# Substitutions in a minibinder against the response regulator RegA

Target, the two-component response regulator RegA from Gammaproteobacteria: MTHSIVIIDDDSSYREILKRRISQTSNFEVRSFESVKEALAVTIENVHAILLDMMLENSSGLDAIKDLNTHFSPSHLIILTGYASIATTVEAMKRGATDYIAKPASTQEILRRIDGSAVPETSSLKPMTPAQAEWEHIHRVLLEHNGNISNTAEALGMHRRTLQRKIKKHAPRSN

Starting minibinder, 63 residues: GREREIALLRAGIRLFSQFEQQLLSRRGAAEPGGPSWRILEIELAFLRRVRREFQEQLARALQ

Co-folded model of the target and the binder:
Amino acid sequence: MTHSIVIIDDDSSYREILKRRISQTSNFEVRSFESVKEALAVTIENVHAILLDMMLENSSGLDAIKDLNTHFSPSHLIILTGYASIATTVEAMKRGATDYIAKPASTQEILRRIDGSAVPETSSLKPMTPAQAEWEHIHRVLLEHNGNISNTAEALGMHRRTLQRKIKKHAPRSN
Amino acid sequence: GREREIALLRAGIRLFSQFEQQLLSRRGAAEPGGPSWRILEIELAFLRRVRREFQEQLARALQ
């Protein structure tokens, strides 16, 4: 019985490179999609792992984790992202993500995480800077207020424009 | 199922413990009582609360 890996990432170049490398180094059947909506529109049996790009600034990506787990019932749901806040990662784990890997992720690291014999390793998480700690706090409060900038600014005791500048400066963005 | 839930909870607890170590390192380097230190205190309290919730859920799942 052949098990599948599902890749969801809107970067077509990265998606194709990752698909090719996993196919060349494993017996998994690899299916890839540019969006969660496209992935949820198909039925795939025996999904071993989902690799989900978390280039997300809002809660909609976090909601996808529950839907993907319900739809595919994977053994692993791994977040791949170039940027992650602790608050977003904590929320992702609460919703059913099983691991987190910072991009760029090697095929070897991905396969080790889904081997089934490996405990999630101490990650390659980078030391948090003071600016990043502030970014984490801001995003936790923003999440608590459902993305409402005005309410978040009031809760943080800062002007709305100041909050918008801080969010834009540190937001995980594809450039 | 129950085994998948247990695995998820254990993975989360380990990851949150790693995050805690990173936050403690940054707090140790920050000026006590300063703005960065205070933010790190808040984030540590949040992380510890979430980890405790996972630990409690894990204990129930293992019954």

The modelled site on RegA includes a largely nonpolar helical surface (I86, A87, T89, V90, M93, K94) and the adjoining loop and strand from G96 to Y100. Target residues N69, P74 and S75 form another part of it, as do the loop around M128 and the helix bearing E136, H137 and R140.

All structures here are predictions, and the effect of each substitution on binding is computed, not measured. Each mutant is built on the template, meaning the best design so far, and compared with it. The substituted positions lie in the binder's helix 1 and helix 2.

## R26→A

R26 sits in binder helix 1. Its contacts are unknown, because the model cannot place the starting design on the target with confidence. The mutant ranks higher and becomes the template. A26 rests against target M128, which suggests that a methyl group fits beside this loop more easily than a long, charged side chain.

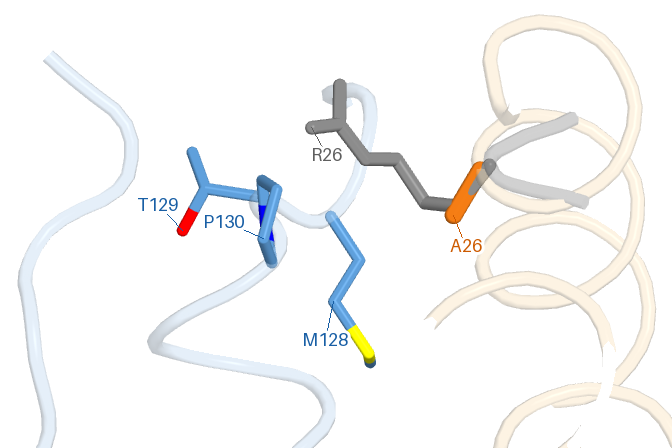
R26→A, with the old side chain in gray, the new one in orange and target M128, T129 and P130 in blue. These views use one predicted model apiece and draw its polar contacts as dashes; some don't hold up in repeat predictions, and the text doesn't count them.

## F19→L + F54→W

F19 in helix 1 lies against target I86 and T89, while F54 in helix 2 meets target M93 and K94. The double mutant comes out about level in the prediction, so the template stays. L19 keeps the contact with I86, and W54 has the same partners as F54. Both replacements are sizeable hydrophobic residues, which may be why the pair is tolerated.

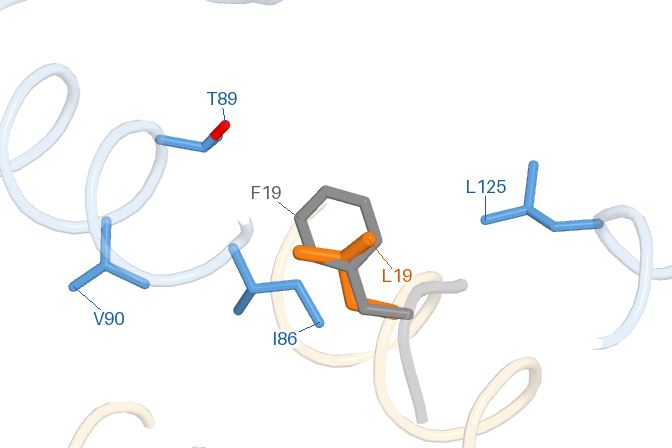
F19→L beside target I86, T89, V90 and L125.

## F19→D

Aspartate replaces the ring that covers target I86 and T89. By the model, this mutant is far less likely to bind, and it is dropped. The binder no longer has a reliable placement on the target. A probable cause is the cost of stripping water from a carboxylate to set it against a mostly nonpolar surface.

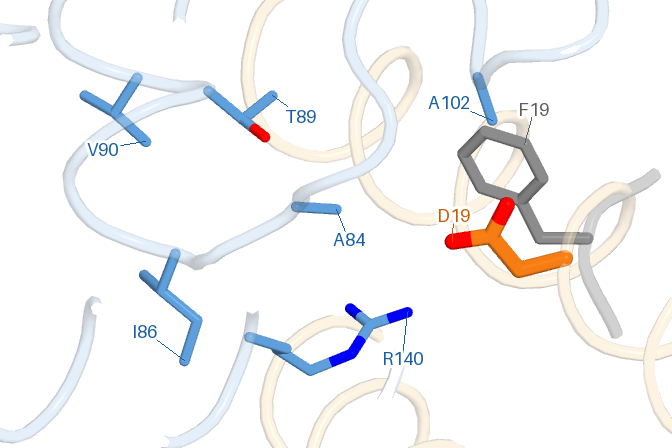
F19→D with nearby target residues, including I86, T89 and V90.

## F46→W

In helix 2, F46 contacts target V90 and R140. The tryptophan mutant outperforms the template by a wide margin in silico, and W46 is carried forward with A26. The indole keeps both partners and also reaches target I86 and A87, while binder S36 comes to rest on target P130. The larger ring probably covers hydrophobic surface that phenylalanine leaves open.

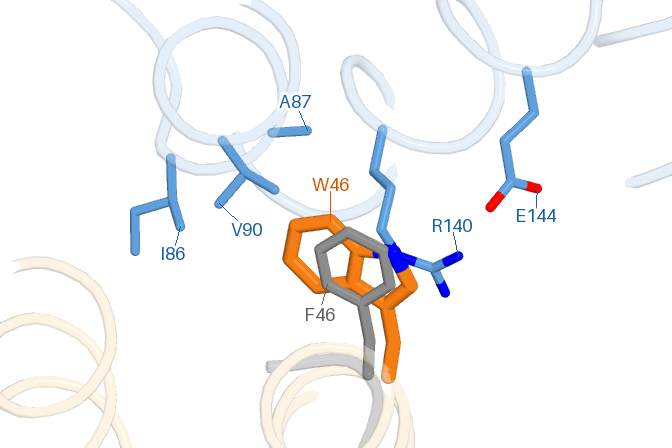
F46→W among target I86, A87, V90, R140 and E144.

## I42→V + F54→I

Both positions are in helix 2, where I42 grazes target H137 and R140 and F54 leans on target M93 and K94. The mutant ranks lower and is not kept. V42 makes the same faint contacts as before, whereas I54 loses M93 and only brushes K94. This points to the shorter, branched side chain at 54, although the effects of the two substitutions are not separated.

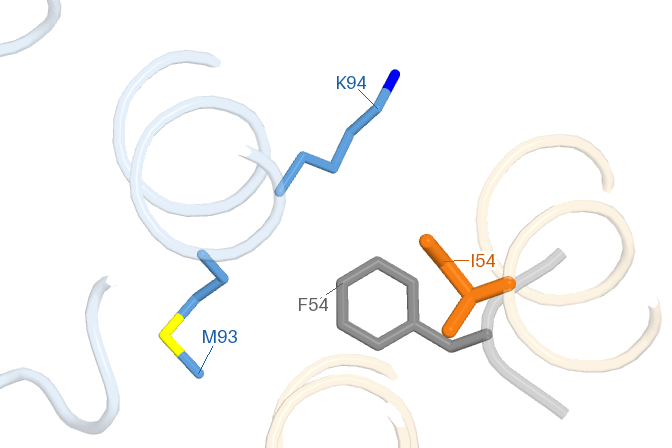
F54→I next to target M93 and K94.

## L8→Y

L8, early in helix 1, sits against target G96. Tyrosine comes out behind in the prediction, and the template keeps leucine. Y8 leaves G96 for target M93, touching it and hydrogen bonding to its backbone, and binder S36 loses target P130. The rigid ring may suit this loop poorly, and a new hydrogen bond does not by itself ensure a higher rank.

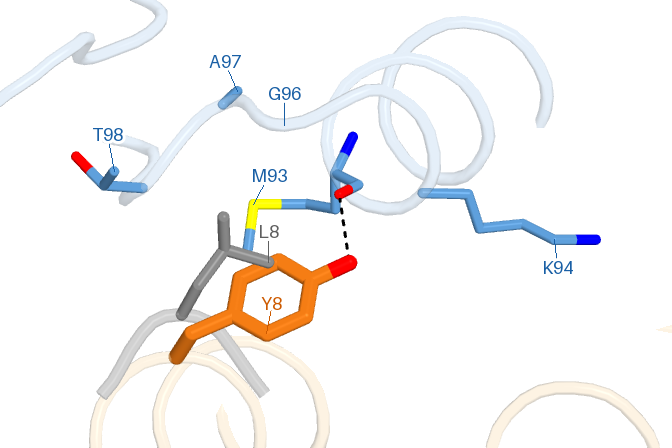
L8→Y with target M93, K94, G96, A97 and T98.

## Q21→A

Q21 in helix 1 has no consistent partner on the target. The ranking is essentially unchanged, and the template stays. A21 has no regular partner either, as expected of a position outside the interface. The contact between binder S36 and target P130 disappears here too, so its loss alone is a weak explanation for any mutant's decline.

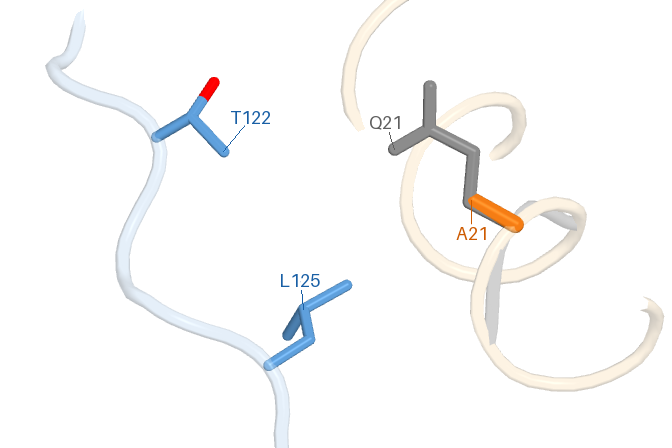
Q21→A shown with target T122 and L125.

## F54→W

The phenylalanine on target M93 and K94 again becomes tryptophan, this time alone and in the W46 template. The two designs perform about equally in silico, and F54 is retained. W54 holds the same partners. Elsewhere, binder L8 parts from target G96, and binder E43 comes close to the like charge of target E136. Either aromatic ring appears to serve at 54, with no net benefit from extra bulk.

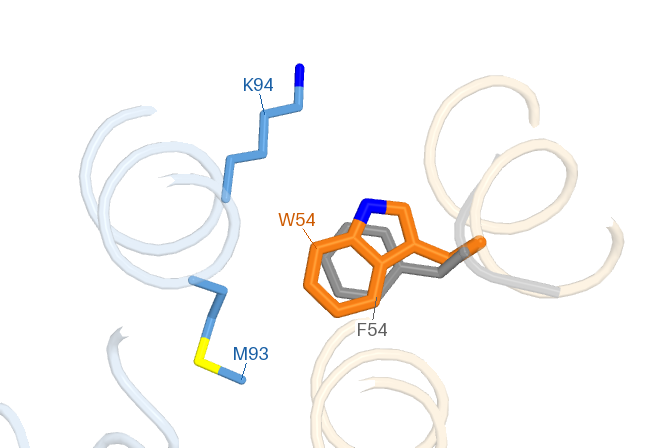
F54→W alongside target M93 and K94.

## F19→N

In the current template, F19 spans target I86, T89 and V90. The model finds the asparagine mutant less likely to bind, and it is set aside. N19 touches only I86, and binder S36 comes off target P130. Leucine also touches only I86 yet is tolerated in its double mutant, so polarity is a likelier problem here than reduced reach.

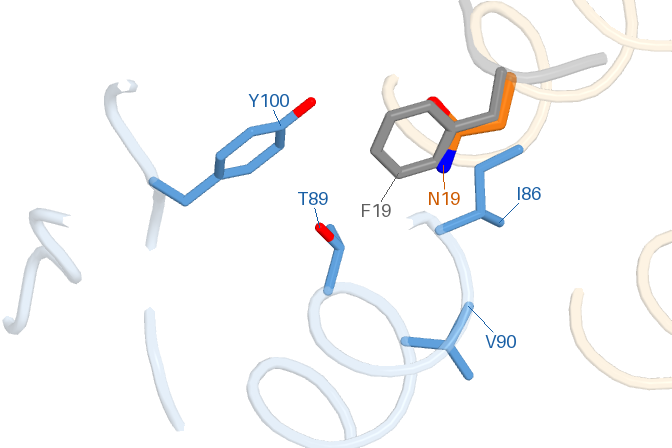
F19→N near target I86, T89, V90 and Y100.

## R14→K

R14 in helix 1 makes only glancing contact with target P120. The lysine mutant ranks about the same and is not adopted. K14 skims the neighbouring target residue V119 instead. The substitution preserves the positive charge at a lightly engaged position, which probably explains the lack of effect.

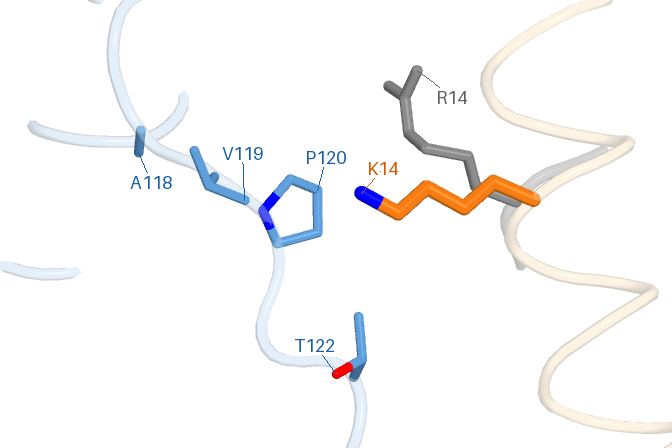
R14→K by target A118, V119, P120 and T122.

## E43→L

E43 in helix 2 lies against target H137 and R140, with a hydrogen bond to the histidine and a salt bridge to the arginine. The mutant comes out neither ahead nor behind in the prediction, so E43 stays. L43 rests on target E136 and H137. Binder I42 also settles onto H137, while binder A26 loses target M128. Nonpolar contact around H137 may make up for the missing polar bonds.

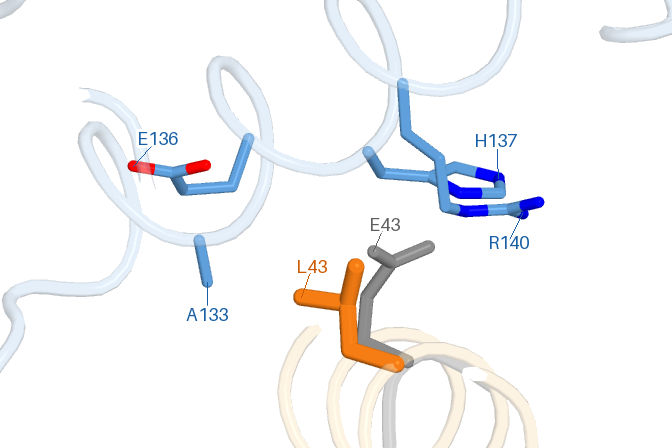
E43→L facing target A133, E136, H137 and R140.

## R4→Y + W46→V

R4, near the start of helix 1, hydrogen bonds to the backbone of target P74, and W46 covers target I86, A87, V90 and R140. This pair underperforms heavily in silico and is discarded. Y4 trades the hydrogen bond for contact with target S75 and T98, and V46 reaches only R140. Binder I42 gains target H137, and binder S36 loses target P130. Given the earlier effect of F46→W, uncovering the hydrophobic patch is a plausible cause, but the change at 4 may contribute.

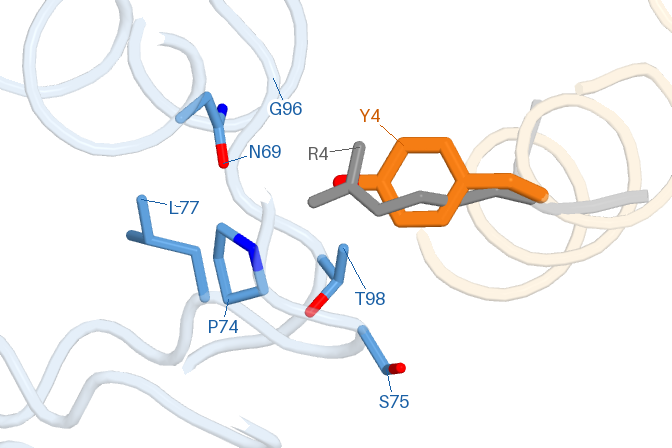
R4→Y with surrounding target residues, including P74, S75 and T98.

## F16→D

F16 in helix 1 presses against target V90 and M93. The aspartate mutant ranks far lower, leaving the template as it is. The binder shifts on the target, and D16 ends up against target I86. Binder L8 moves from target G96 to M93, and binder A11 gains contact and a backbone hydrogen bond with target Y100. Binder R4 and F19 lose target P74 and T89, respectively. The ring at 16 seems to anchor helix 1 in a way that a small, charged group cannot.

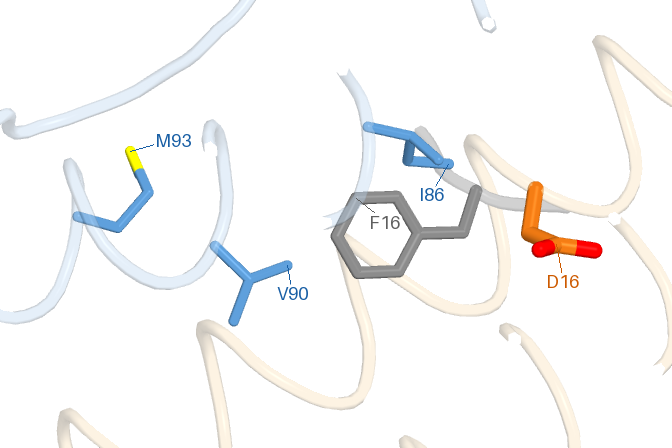
F16→D beside target I86, V90 and M93.

## R4→T + F54→L

This mutant replaces both the arginine bonded to the backbone of target P74 and the ring lying on target M93 and K94. It falls far behind in the prediction and is not kept. Neither T4 nor L54 maintains contact with the target. Binder L8 also loses target G96, and binder Q22 loses its hydrogen bond to the backbone of target K126. Both new side chains may lack the necessary reach, though the cost cannot be divided between them.

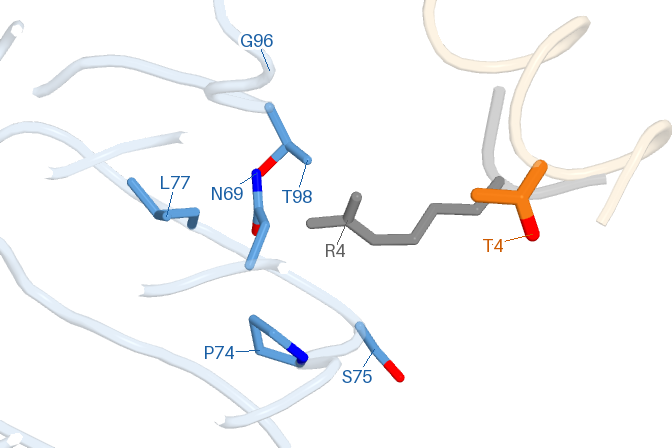
R4→T with nearby target residues, including N69, P74 and S75.

## E43→N

Asparagine replaces the glutamate that engages target H137 and forms a salt bridge with target R140. The result is much less likely to bind, by the model, and E43 is retained. N43 hydrogen bonds to R140 but no longer lies against either residue, and binder S36 loses target P130. Since leucine is tolerated here, loss of charge alone is an unlikely cause. Glutamate and leucine both lie against H137, and that may be what matters.

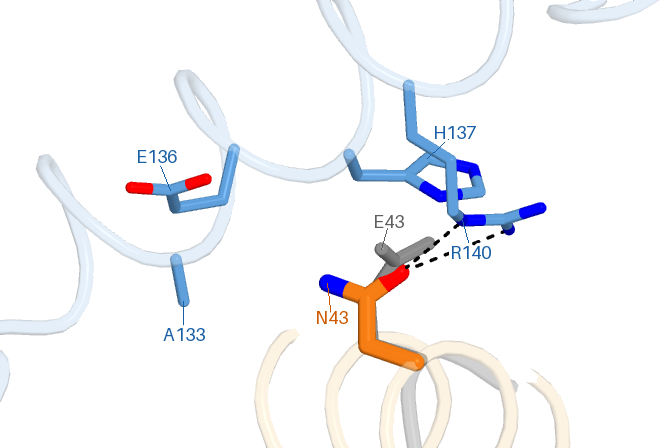
E43→N opposite target A133, E136, H137 and R140.

## A26→Q

The methyl group of A26 touches target M128. Glutamine underperforms it in silico, so alanine stays. Q26 contacts target P127 and M128 and hydrogen bonds to the M128 backbone. Binder L15 and F19 both gain target Y100, while binder S36 loses target P130. These mostly added contacts do not explain the decline, but with arginine also ranking below alanine, the position appears to prefer a small residue to a long, polar one.

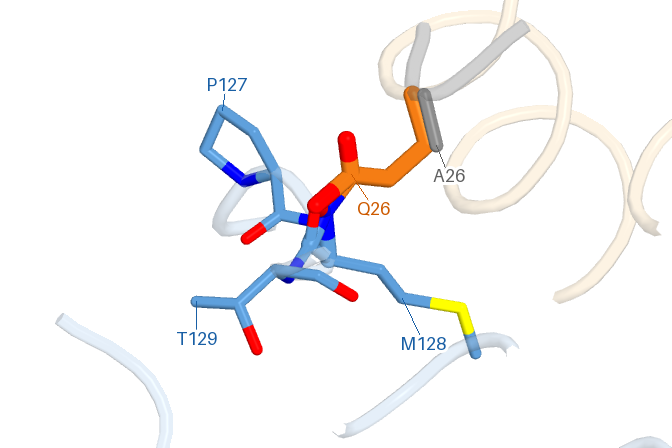
A26→Q next to target P127, M128 and T129.

## L8→R + A11→T

These positions are about a turn apart in helix 1, with L8 on target G96 and A11 just within reach of target M93 and T98. The mutant comes out ahead in the prediction, and both substitutions enter the template. R8 runs along target G96, A97 and T98 and hydrogen bonds to the M93 backbone. T11 contacts target M93 and D99, and binder R4 gains target S75. Flexible arginine may follow the loop better than tyrosine does, and threonine may fill space left by alanine, but neither is tested alone.

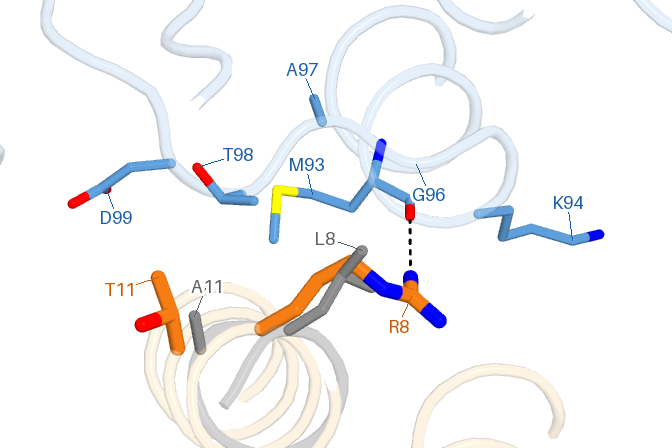
L8→R + A11→T with target M93, K94 and G96 through D99.

## I42→W

I42 lies at the fringe of the interface, in light contact with target H137 and R140. By the model, the mutant is about as likely to bind as the template, which keeps isoleucine. W42 only grazes R140. Added bulk apparently offers little where the side chain finds no surface to settle on.

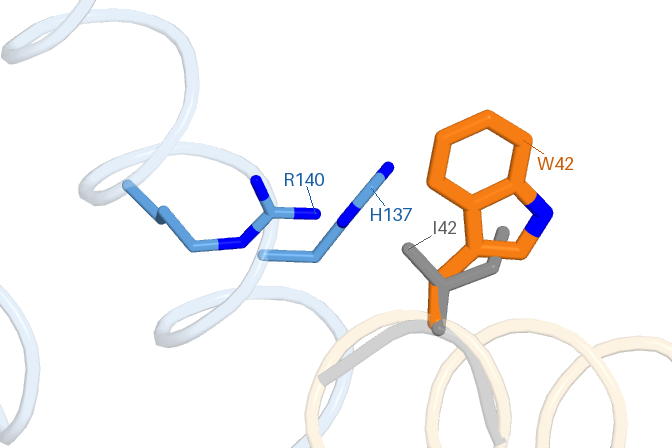
I42→W near target H137 and R140.

## L23→F

L23 in helix 1 touches both target I86 and target M128. The phenylalanine mutant ranks higher and becomes the template. F23 has the same partners, so no new contact accounts for the gain. The ring may fill the space between these hydrophobic side chains more completely.

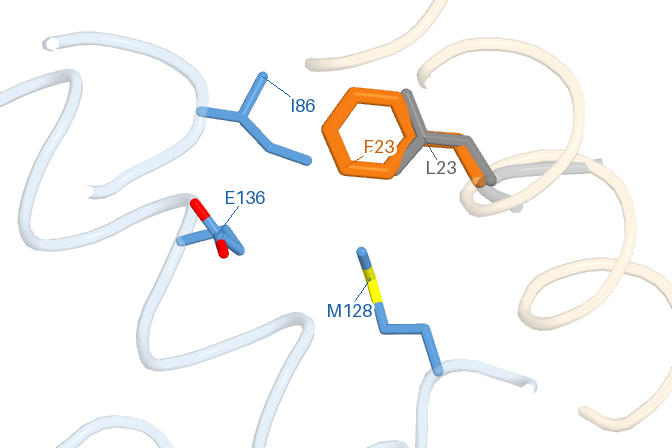
L23→F with target I86, M128 and E136.

## L8→R + A11→T + L23→F + R26→A + F46→W

The best design of the series combines these substitutions. It ranks far above the starting design, and its interface is predicted with confidence.

Final sequence: GREREIARLRTGIRLFSQFEQQFLSARGAAEPGGPSWRILEIELAWLRRVRREFQEQLARALQ

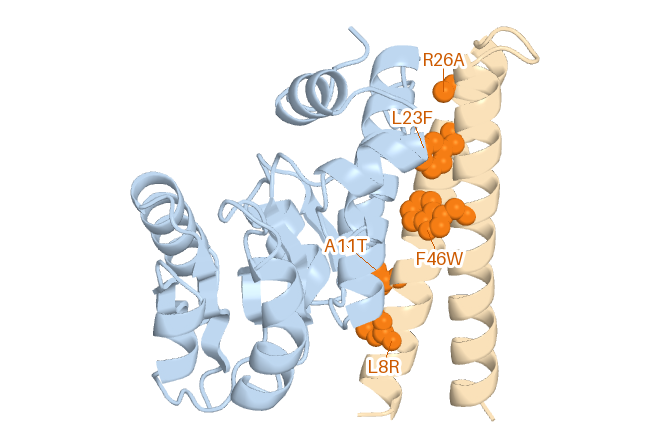
The final complex, with the target in pale blue, the binder in pale orange and the side chains that differ from the start as orange spheres.

## What RegA wants from a binder

The predictions favor large hydrophobic side chains over the target helix from I86 to K94. Binder F16 covers target V90 and M93, and binder F19 covers target I86, T89 and V90. Tryptophan is strongly preferred to phenylalanine at binder position 46, where it stretches from target I86, A87 and V90 to R140. Phenylalanine is preferred to leucine at 23, between target I86 and M128. Position 54 accepts either phenylalanine or tryptophan against target M93 and K94.

Around this core, the model favors side chains whose length matches the surface. In the final design, binder R4 hydrogen bonds to target N69 and the backbone of P74 and S75, while binder R8 and T11, favored as a pair, engage target M93 and the stretch from G96 to D99. Binder position 43 does well with glutamate or leucine, both of which lie against target H137. Alanine is the best of the residues tried at 26, beside target M128. The substitutions tried at binder positions 14, 21 and 42 make little difference.

On the binder, the predictions argue against aspartate at 16 or 19, asparagine at 19 or 43, tyrosine at 8 and long polar residues at 26. Replacing R4, or putting smaller aliphatic residues at 46 or 54, also looks unfavorable, although that evidence comes only from double mutants. Overall, covering the target's nonpolar surface is a better guide to predicted binding than adding hydrogen bonds.